# Minibinder edits against a putative zinc ribbon protein

The target is a putative zinc ribbon domain-containing protein from Bacteroidota, possibly just one domain of it. The site combines cysteine-containing loops with a largely hydrophobic helical patch. All structures and effects here came from computation, and none was confirmed by experiment.

Target sequence: MKTTDMNICQNCGIPIRSMSDFGTYADGSANTDYCFDCYQDGLFTDHIITLEEKMARNIAIAQKLGMTRSKAHQMAKSKLRGLSRWHKSRKKVSSKKKEQGDT

The starting design, a helical binder of 91 residues: SPAARRRLREVLRELIRELYRAILRSKSPREAFRLARRIVRRYRRRYGRRHPEAARVFAMLLRAIDAGDAAPLMDIRRPISEVFEEVLARQ

The two are predicted to dock like this:
Amino acid sequence: MKTTDMNICQNCGIPIRSMSDFGTYADGSANTDYCFDCYQDGLFTDHIITLEEKMARNIAIAQKLGMTRSKAHQMAKSKLRGLSRWHKSRKKVSSKKKEQGDT
Amino acid sequence: SPAARRRLREVLRELIRELYRAILRSKSPREAFRLARRIVRRYRRRYGRRHPEAARVFAMLLRAIDAGDAAPLMDIRRPISEVFEEVLARQ
């Protein structure tokens, strides 16, 4: 059972409040872990595949907008906190290879 | 309509990609905000009359840019999602 009042997209962190806003598997069925903008036809719609790549891009954007490196890291990290695509519970997406390699 | 909503989402996704590409190529924060403003104003001109919900997103982004506030530019998907939820609630 879901433990929250609403689904939160595990890629981008926004609430998903309508069945039509869930992502879709290749067969058209709903993937309740992601929003439609992030996951379509069984694939993520972005081309970023690792946490390191996502963090680096977010940090670079923040620094170009005038944030210090420290604040850019803090903001980039906080945006991804608790999202399963980027750190745990659903590791089959990107980080799974690194952790399996460690074991 | 579902088709119109899908097309609008694609337009806004293109805005996000173009915006971040320009920011990443910039040589200073002043230039980054100037480029961002120009891009958002172009999208507002092209799409804002036909899509009031998109116009609200453009206005929010321009307000942040005018204030020199980077935070809304770092998390554009959230205000887009909020606008779309308001439209659905009125439906």

Every edit was made in the binder, and each design was built on the running best and compared with it.

## Target C12 and the helix around I61

R77S seemed to diminish predicted affinity. In binder helix 5, arginine had packed against target C12, which serine hardly reached. Reach probably mattered here, although contacts also shifted around binder M74.

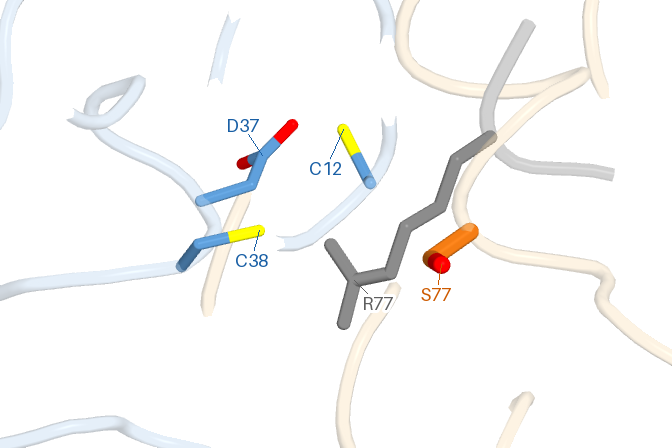
R77S near target C12, D37 and C38, with the old side chain gray, the new one orange and target residues blue. These views use one predicted model apiece and draw its polar contacts as dashes; the text counts only contacts that most of the models share.

The L24T, F33Q variant lost a great deal of predicted affinity and had no reliable pose. L24 in binder helix 1 had rested on target A60 and I61, and F33 in helix 2 on target L65. Both replacements were more polar, plausibly a poor match for that greasy surface, but their effects could not be separated.

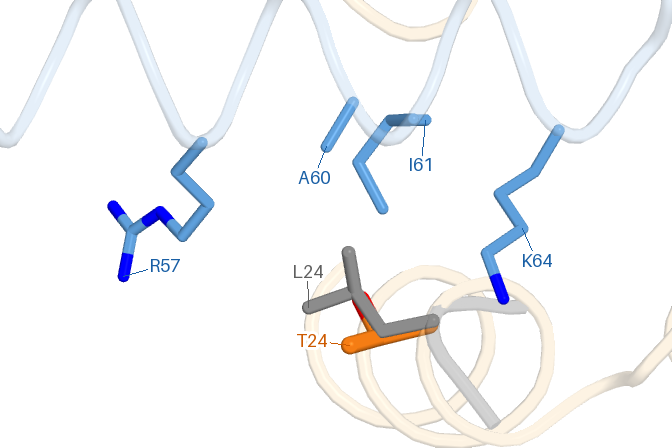
L24T near target R57, A60, I61 and K64.

With L24K, F33L and R77Q introduced, the prediction was much looser binding. The binder could not be placed with confidence. The edits put a charge where leucine had met target A60 and I61, shrank the side chain on target L65 and neutralized the one on target C12. Any of these could have contributed.

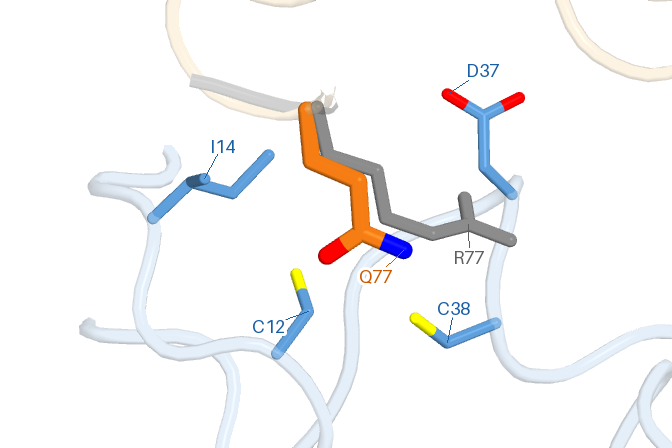
R77Q, overlaid on the earlier pose, near target C12, I14, D37 and C38.

## The I14 loop and its surroundings

S81M seemed to enhance predicted affinity and became the running best. Serine in binder helix 5 had touched only target I14, whereas methionine also reached target D21, C35 and F36. Its long, flexible, nonpolar chain probably filled space that serine left empty. Binder R9 and R13 also gained hydrogen bonds to the backbone of target S20 and F36, respectively.

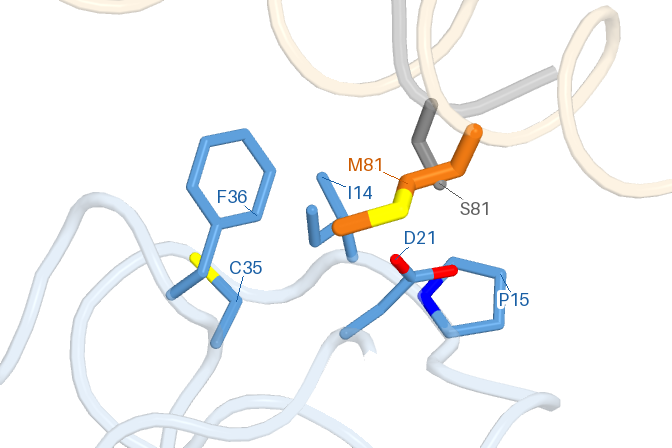
S81M near target I14, P15, D21, C35 and F36.

The A32W, L73F, R77Y variant lost much of its predicted affinity, with no dependable pose. A32 in binder helix 2 had grazed target K64 and L65, and L73 in helix 4 had packed on target L65. Binder R77 had by now formed a salt bridge with target D37. The new rings may have crowded the interface, and tyrosine could not supply that charge.

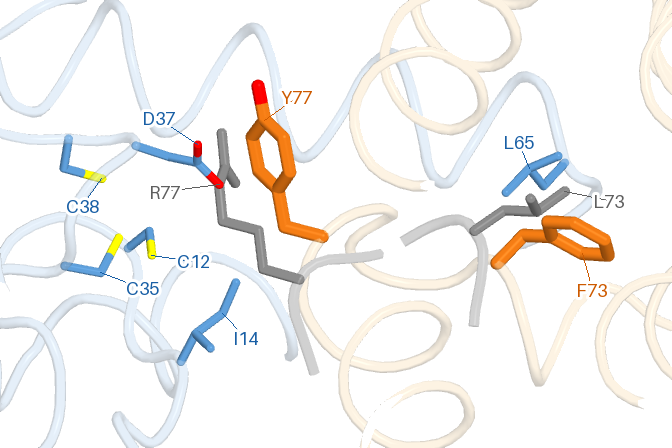
R77Y and L73F near target C12, I14, C35, D37, C38 and L65.

Introducing R5Q and D75N gave tighter predicted binding and a new running best. Position 5 in binder helix 1 had no stable target contact before or after. In a binder loop, D75 gave up a salt bridge with target K79, and asparagine only brushed target I14. The contacts did not explain the gain.

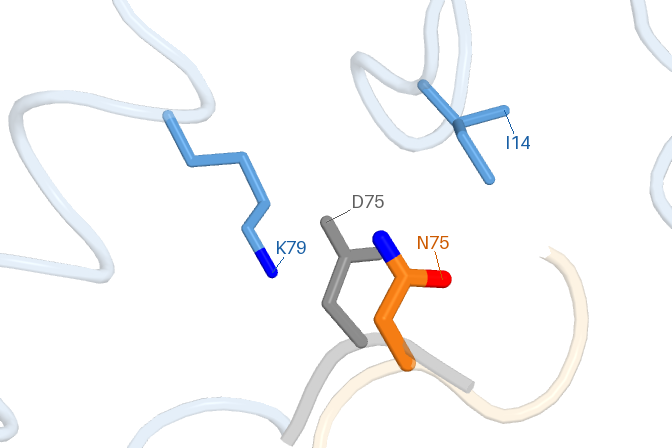
D75N near target I14 and K79.

S26N, M74Q and R78W together seemed to diminish predicted affinity sharply, leaving the pose uncertain. Binder loop residue S26 had made a backbone hydrogen bond to target K64. M74 in helix 4 had packed on target A62 and L65, and R78 in helix 5 had skimmed target I14. Losing methionine's nonpolar packing was one plausible cause, and added bulk at the other positions was another.

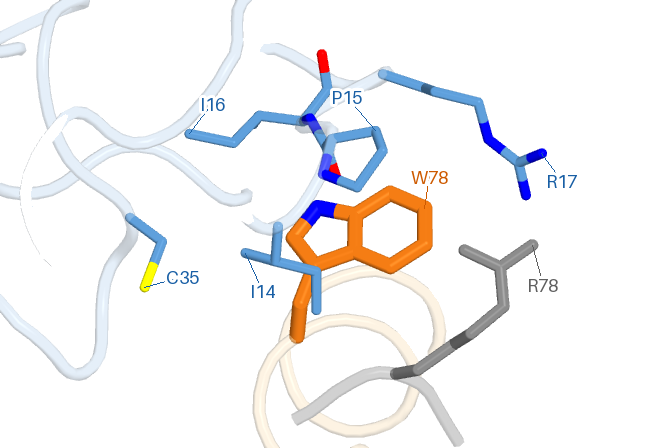
R78W, overlaid on the earlier pose, near target I14, P15, I16, R17 and C35.

The P2E, S26A, R77K variant gained predicted affinity and became the running best. Position 2, at the start of binder helix 1, made no lasting contact either way, and A26 kept the backbone bond to target K64. K77 retained arginine's packing on target C12 and salt bridge with D37 while adding target I14 and C35. Lysine's slimmer tip may have fitted better, though no edit could be credited alone.

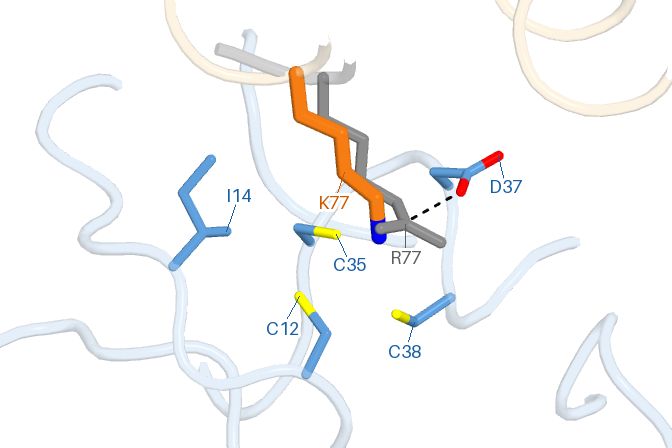
R77K near target C12, I14, C35, D37 and C38.

## Target K64 and the loop patch

With A26D introduced, the model predicted far looser binding. Aspartate formed a salt bridge with target K64, but binder L24 lost its backbone bond to that lysine, and binder P29 came away from target L65 and G66. The new charge pair apparently did not make up for disturbing the loop's fit.

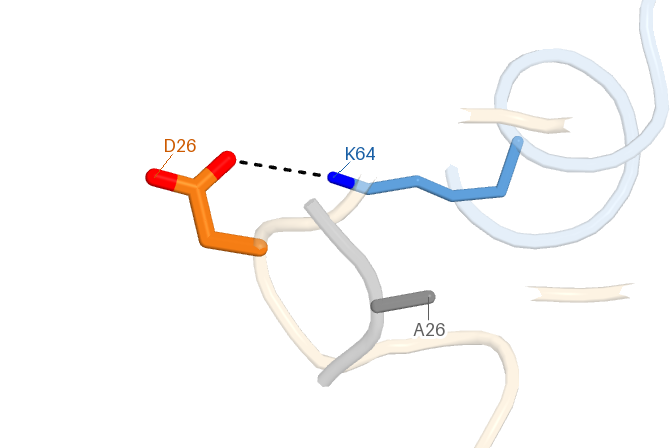
A26D near target K64, with the old binder overlaid on the new pose.

F33K with I80K seemed to reduce predicted affinity greatly. K33 still lay against target L65, but in binder helix 5, K80 lost isoleucine's packing on target F36 and only grazed target I14. The pose shifted, and binder R9 and R13 traded their bonds to the target backbone for salt bridges. Charges probably suited these nonpolar contacts poorly.

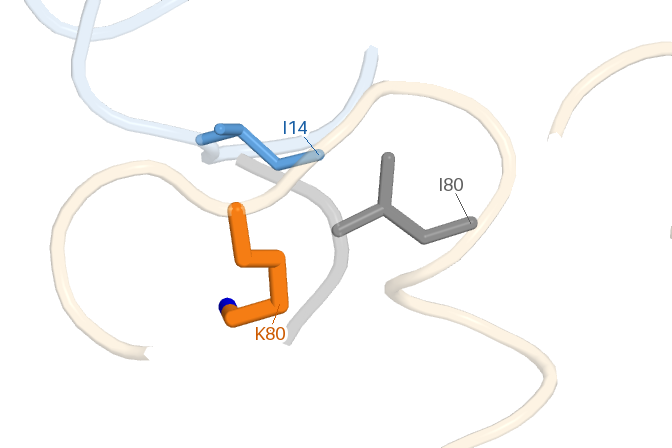
I80K near target I14, with the old binder overlaid on the new pose.

The I23A, A26V, E85L variant lost predicted affinity heavily and had no trustworthy pose. I23 in binder helix 1 had spanned target I61, K64 and L65, a likely stretch for alanine, while valine added branching to the loop beside target K64. E85L in helix 5 removed a like charge near target D21, but any benefit was hidden.

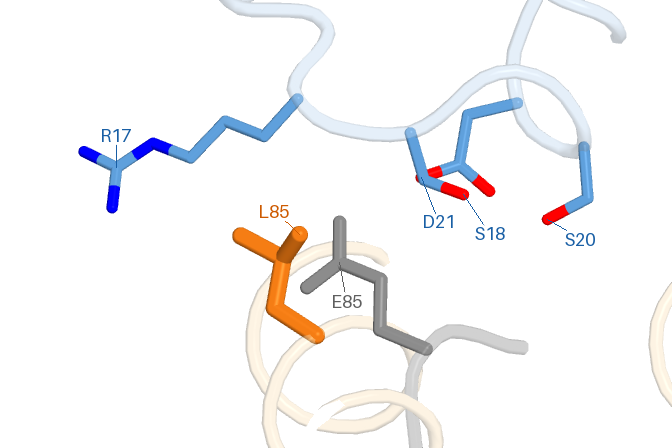
E85L near target R17, S18, S20 and D21.

Introducing A26E, P29W and A70M led to much looser predicted binding, with no clear placement. P29 in binder helix 2 had nestled against target K64, L65 and G66. A26 had bonded to target K64, and A70 in helix 4 had lightly touched target L65. All the replacements were larger, suggesting limited room around this end of the target helix.

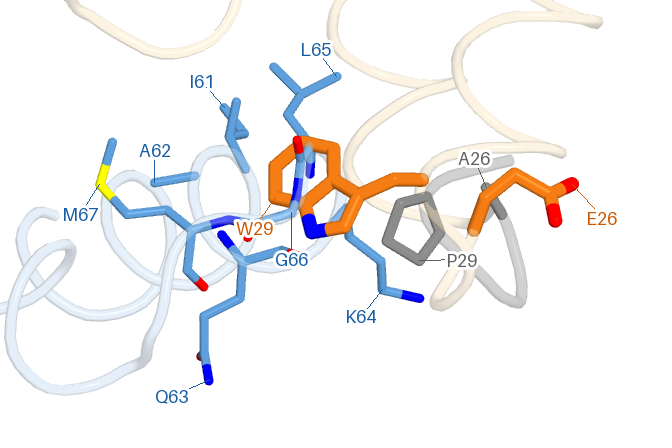
P29W and A26E, overlaid on the earlier pose, near target residues I61 through M67.

K77I seemed to diminish predicted affinity severely, and this edit alone left no credible pose. Lysine had lain along target C12, I14 and C35 while pairing with target D37. Isoleucine is shorter, branched and uncharged. Together with R77S, this suggested that the position needed length, a positive tip or both.

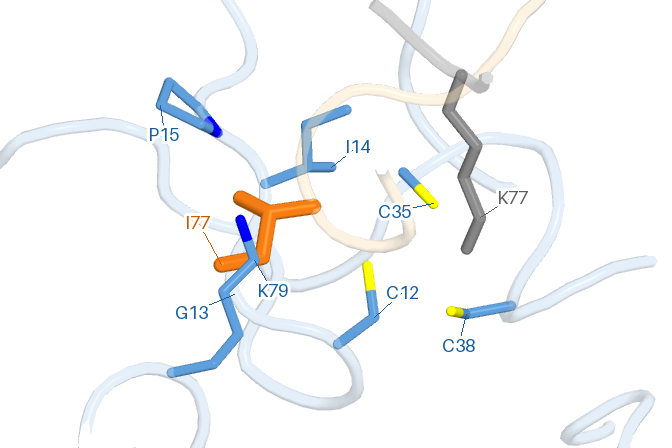
K77I, overlaid on the earlier pose, near target C12, G13, I14, P15, C35, C38 and K79.

## Target F36 and the flanking contacts

The L24N, F84A variant lost a large share of its predicted affinity. N24 kept the backbone bond to target K64 but dropped leucine's packing on target A60 and I61. In binder helix 5, A84 lost phenylalanine's contact with target F36, as did I16 in binder helix 1. Nonpolar packing had thinned on both sides of the site.

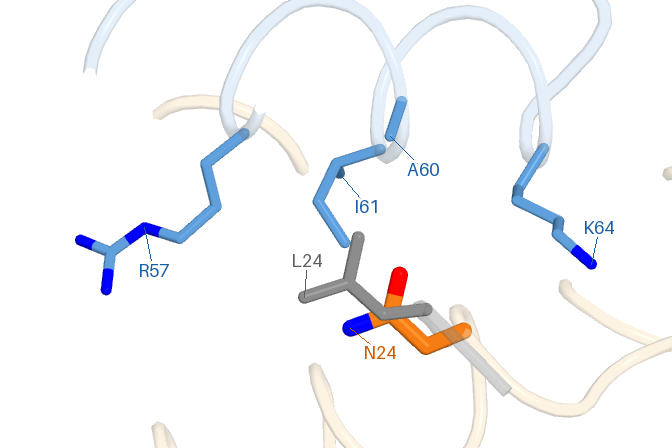
L24N near target R57, A60, I61 and K64.

With R13L and F84T introduced, predicted binding held about steady, and the running best was kept. In binder helix 1, L13 exchanged arginine's hydrogen bonds to target F36 and Q40 for packing on target F36 and D37. T84 lost contact with target F36. Either the ring at 84 was dispensable, pointing to L24N as the previous design's main problem, or leucine and other new contacts compensated.

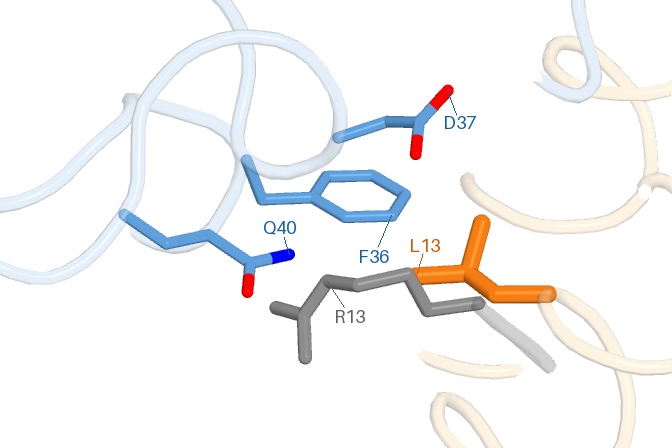
R13L near target F36, D37 and Q40.

R13Q, F33Y and M81L together seemed to lower predicted affinity. Q13 hydrogen-bonded to target D37 and Q40 but lost the bond to the F36 backbone. Y33 stayed on target L65 and added a bond to its backbone, while L81 no longer reached target C35. Binder I16 and P29 also lost packing, so the new polar contacts may not have offset a looser fit.

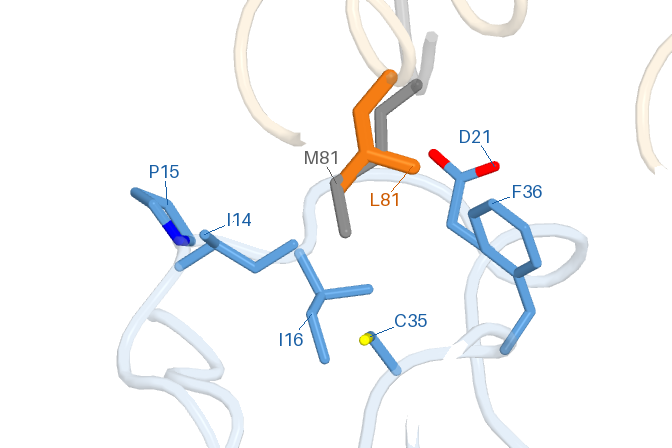
M81L near target I14, P15, I16, D21, C35 and F36.

The R9A, A26M, K77E variant lost much predicted affinity and adopted a different pose. A9 in binder helix 1 lacked arginine's bond to the target S20 backbone, while M26 kept the backbone bond to target K64. E77 still touched target C12 but paired with target K54 instead of D37. Repulsion from D37 may have encouraged the move, though the charge reversal was not tested alone.

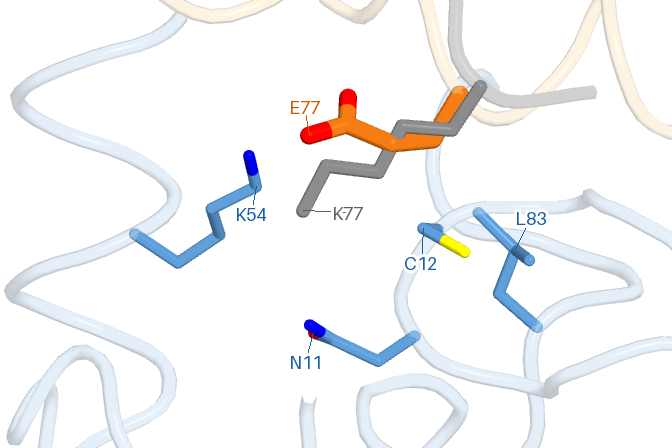
K77E near target N11, C12, K54 and L83, with the old binder overlaid on the new pose.

## What this target wants

The best design overall carried P2E, R5Q, S26A, D75N, R77K and S81M. Its predicted binding was far better than the start's, and its interface was modelled with confidence.

Final sequence: SEAAQRRLREVLRELIRELYRAILRAKSPREAFRLARRIVRRYRRRYGRRHPEAARVFAMLLRAIDAGDAAPLMNIKRPIMEVFEEVLARQ

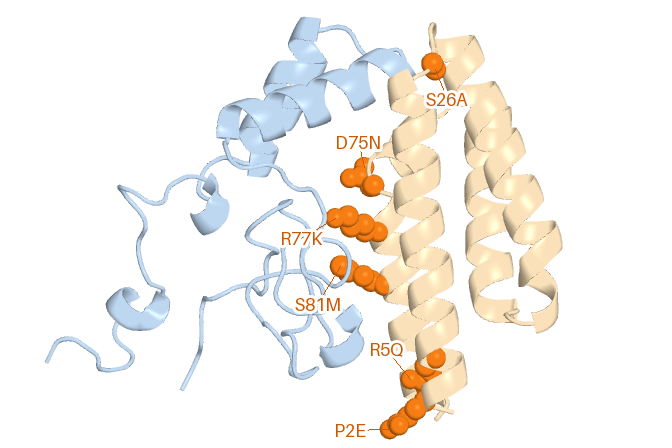
The final complex, with the target pale blue, the binder pale orange and side chains that differ from the start as orange spheres.

On the target's loops, the predictions favored a long, positive side chain at binder position 77, lying along target C12 and pairing with D37. They also favored methionine at binder 81, reaching target I14, C35 and F36. These preferences had the clearest support, since both positions were edited alone. Binder I16 and I80 added nonpolar cover on target F36, while positions 13 and 84 tolerated a joint change.

On the helical patch spanning target A60 to L65, the predictions favored keeping binder Y20, I23, L24, P29, F33, L73 and M74 for hydrophobic packing, although the evidence came from contacts and combined edits. Binder position 26 did best small, as alanine or serine, with its backbone bonded to target K64.

The predictions argued against short or acidic residues at binder 77, polar replacements on the hydrophobic patches, extra bulk around binder 26 and 29, and salt bridges gained at the expense of close packing.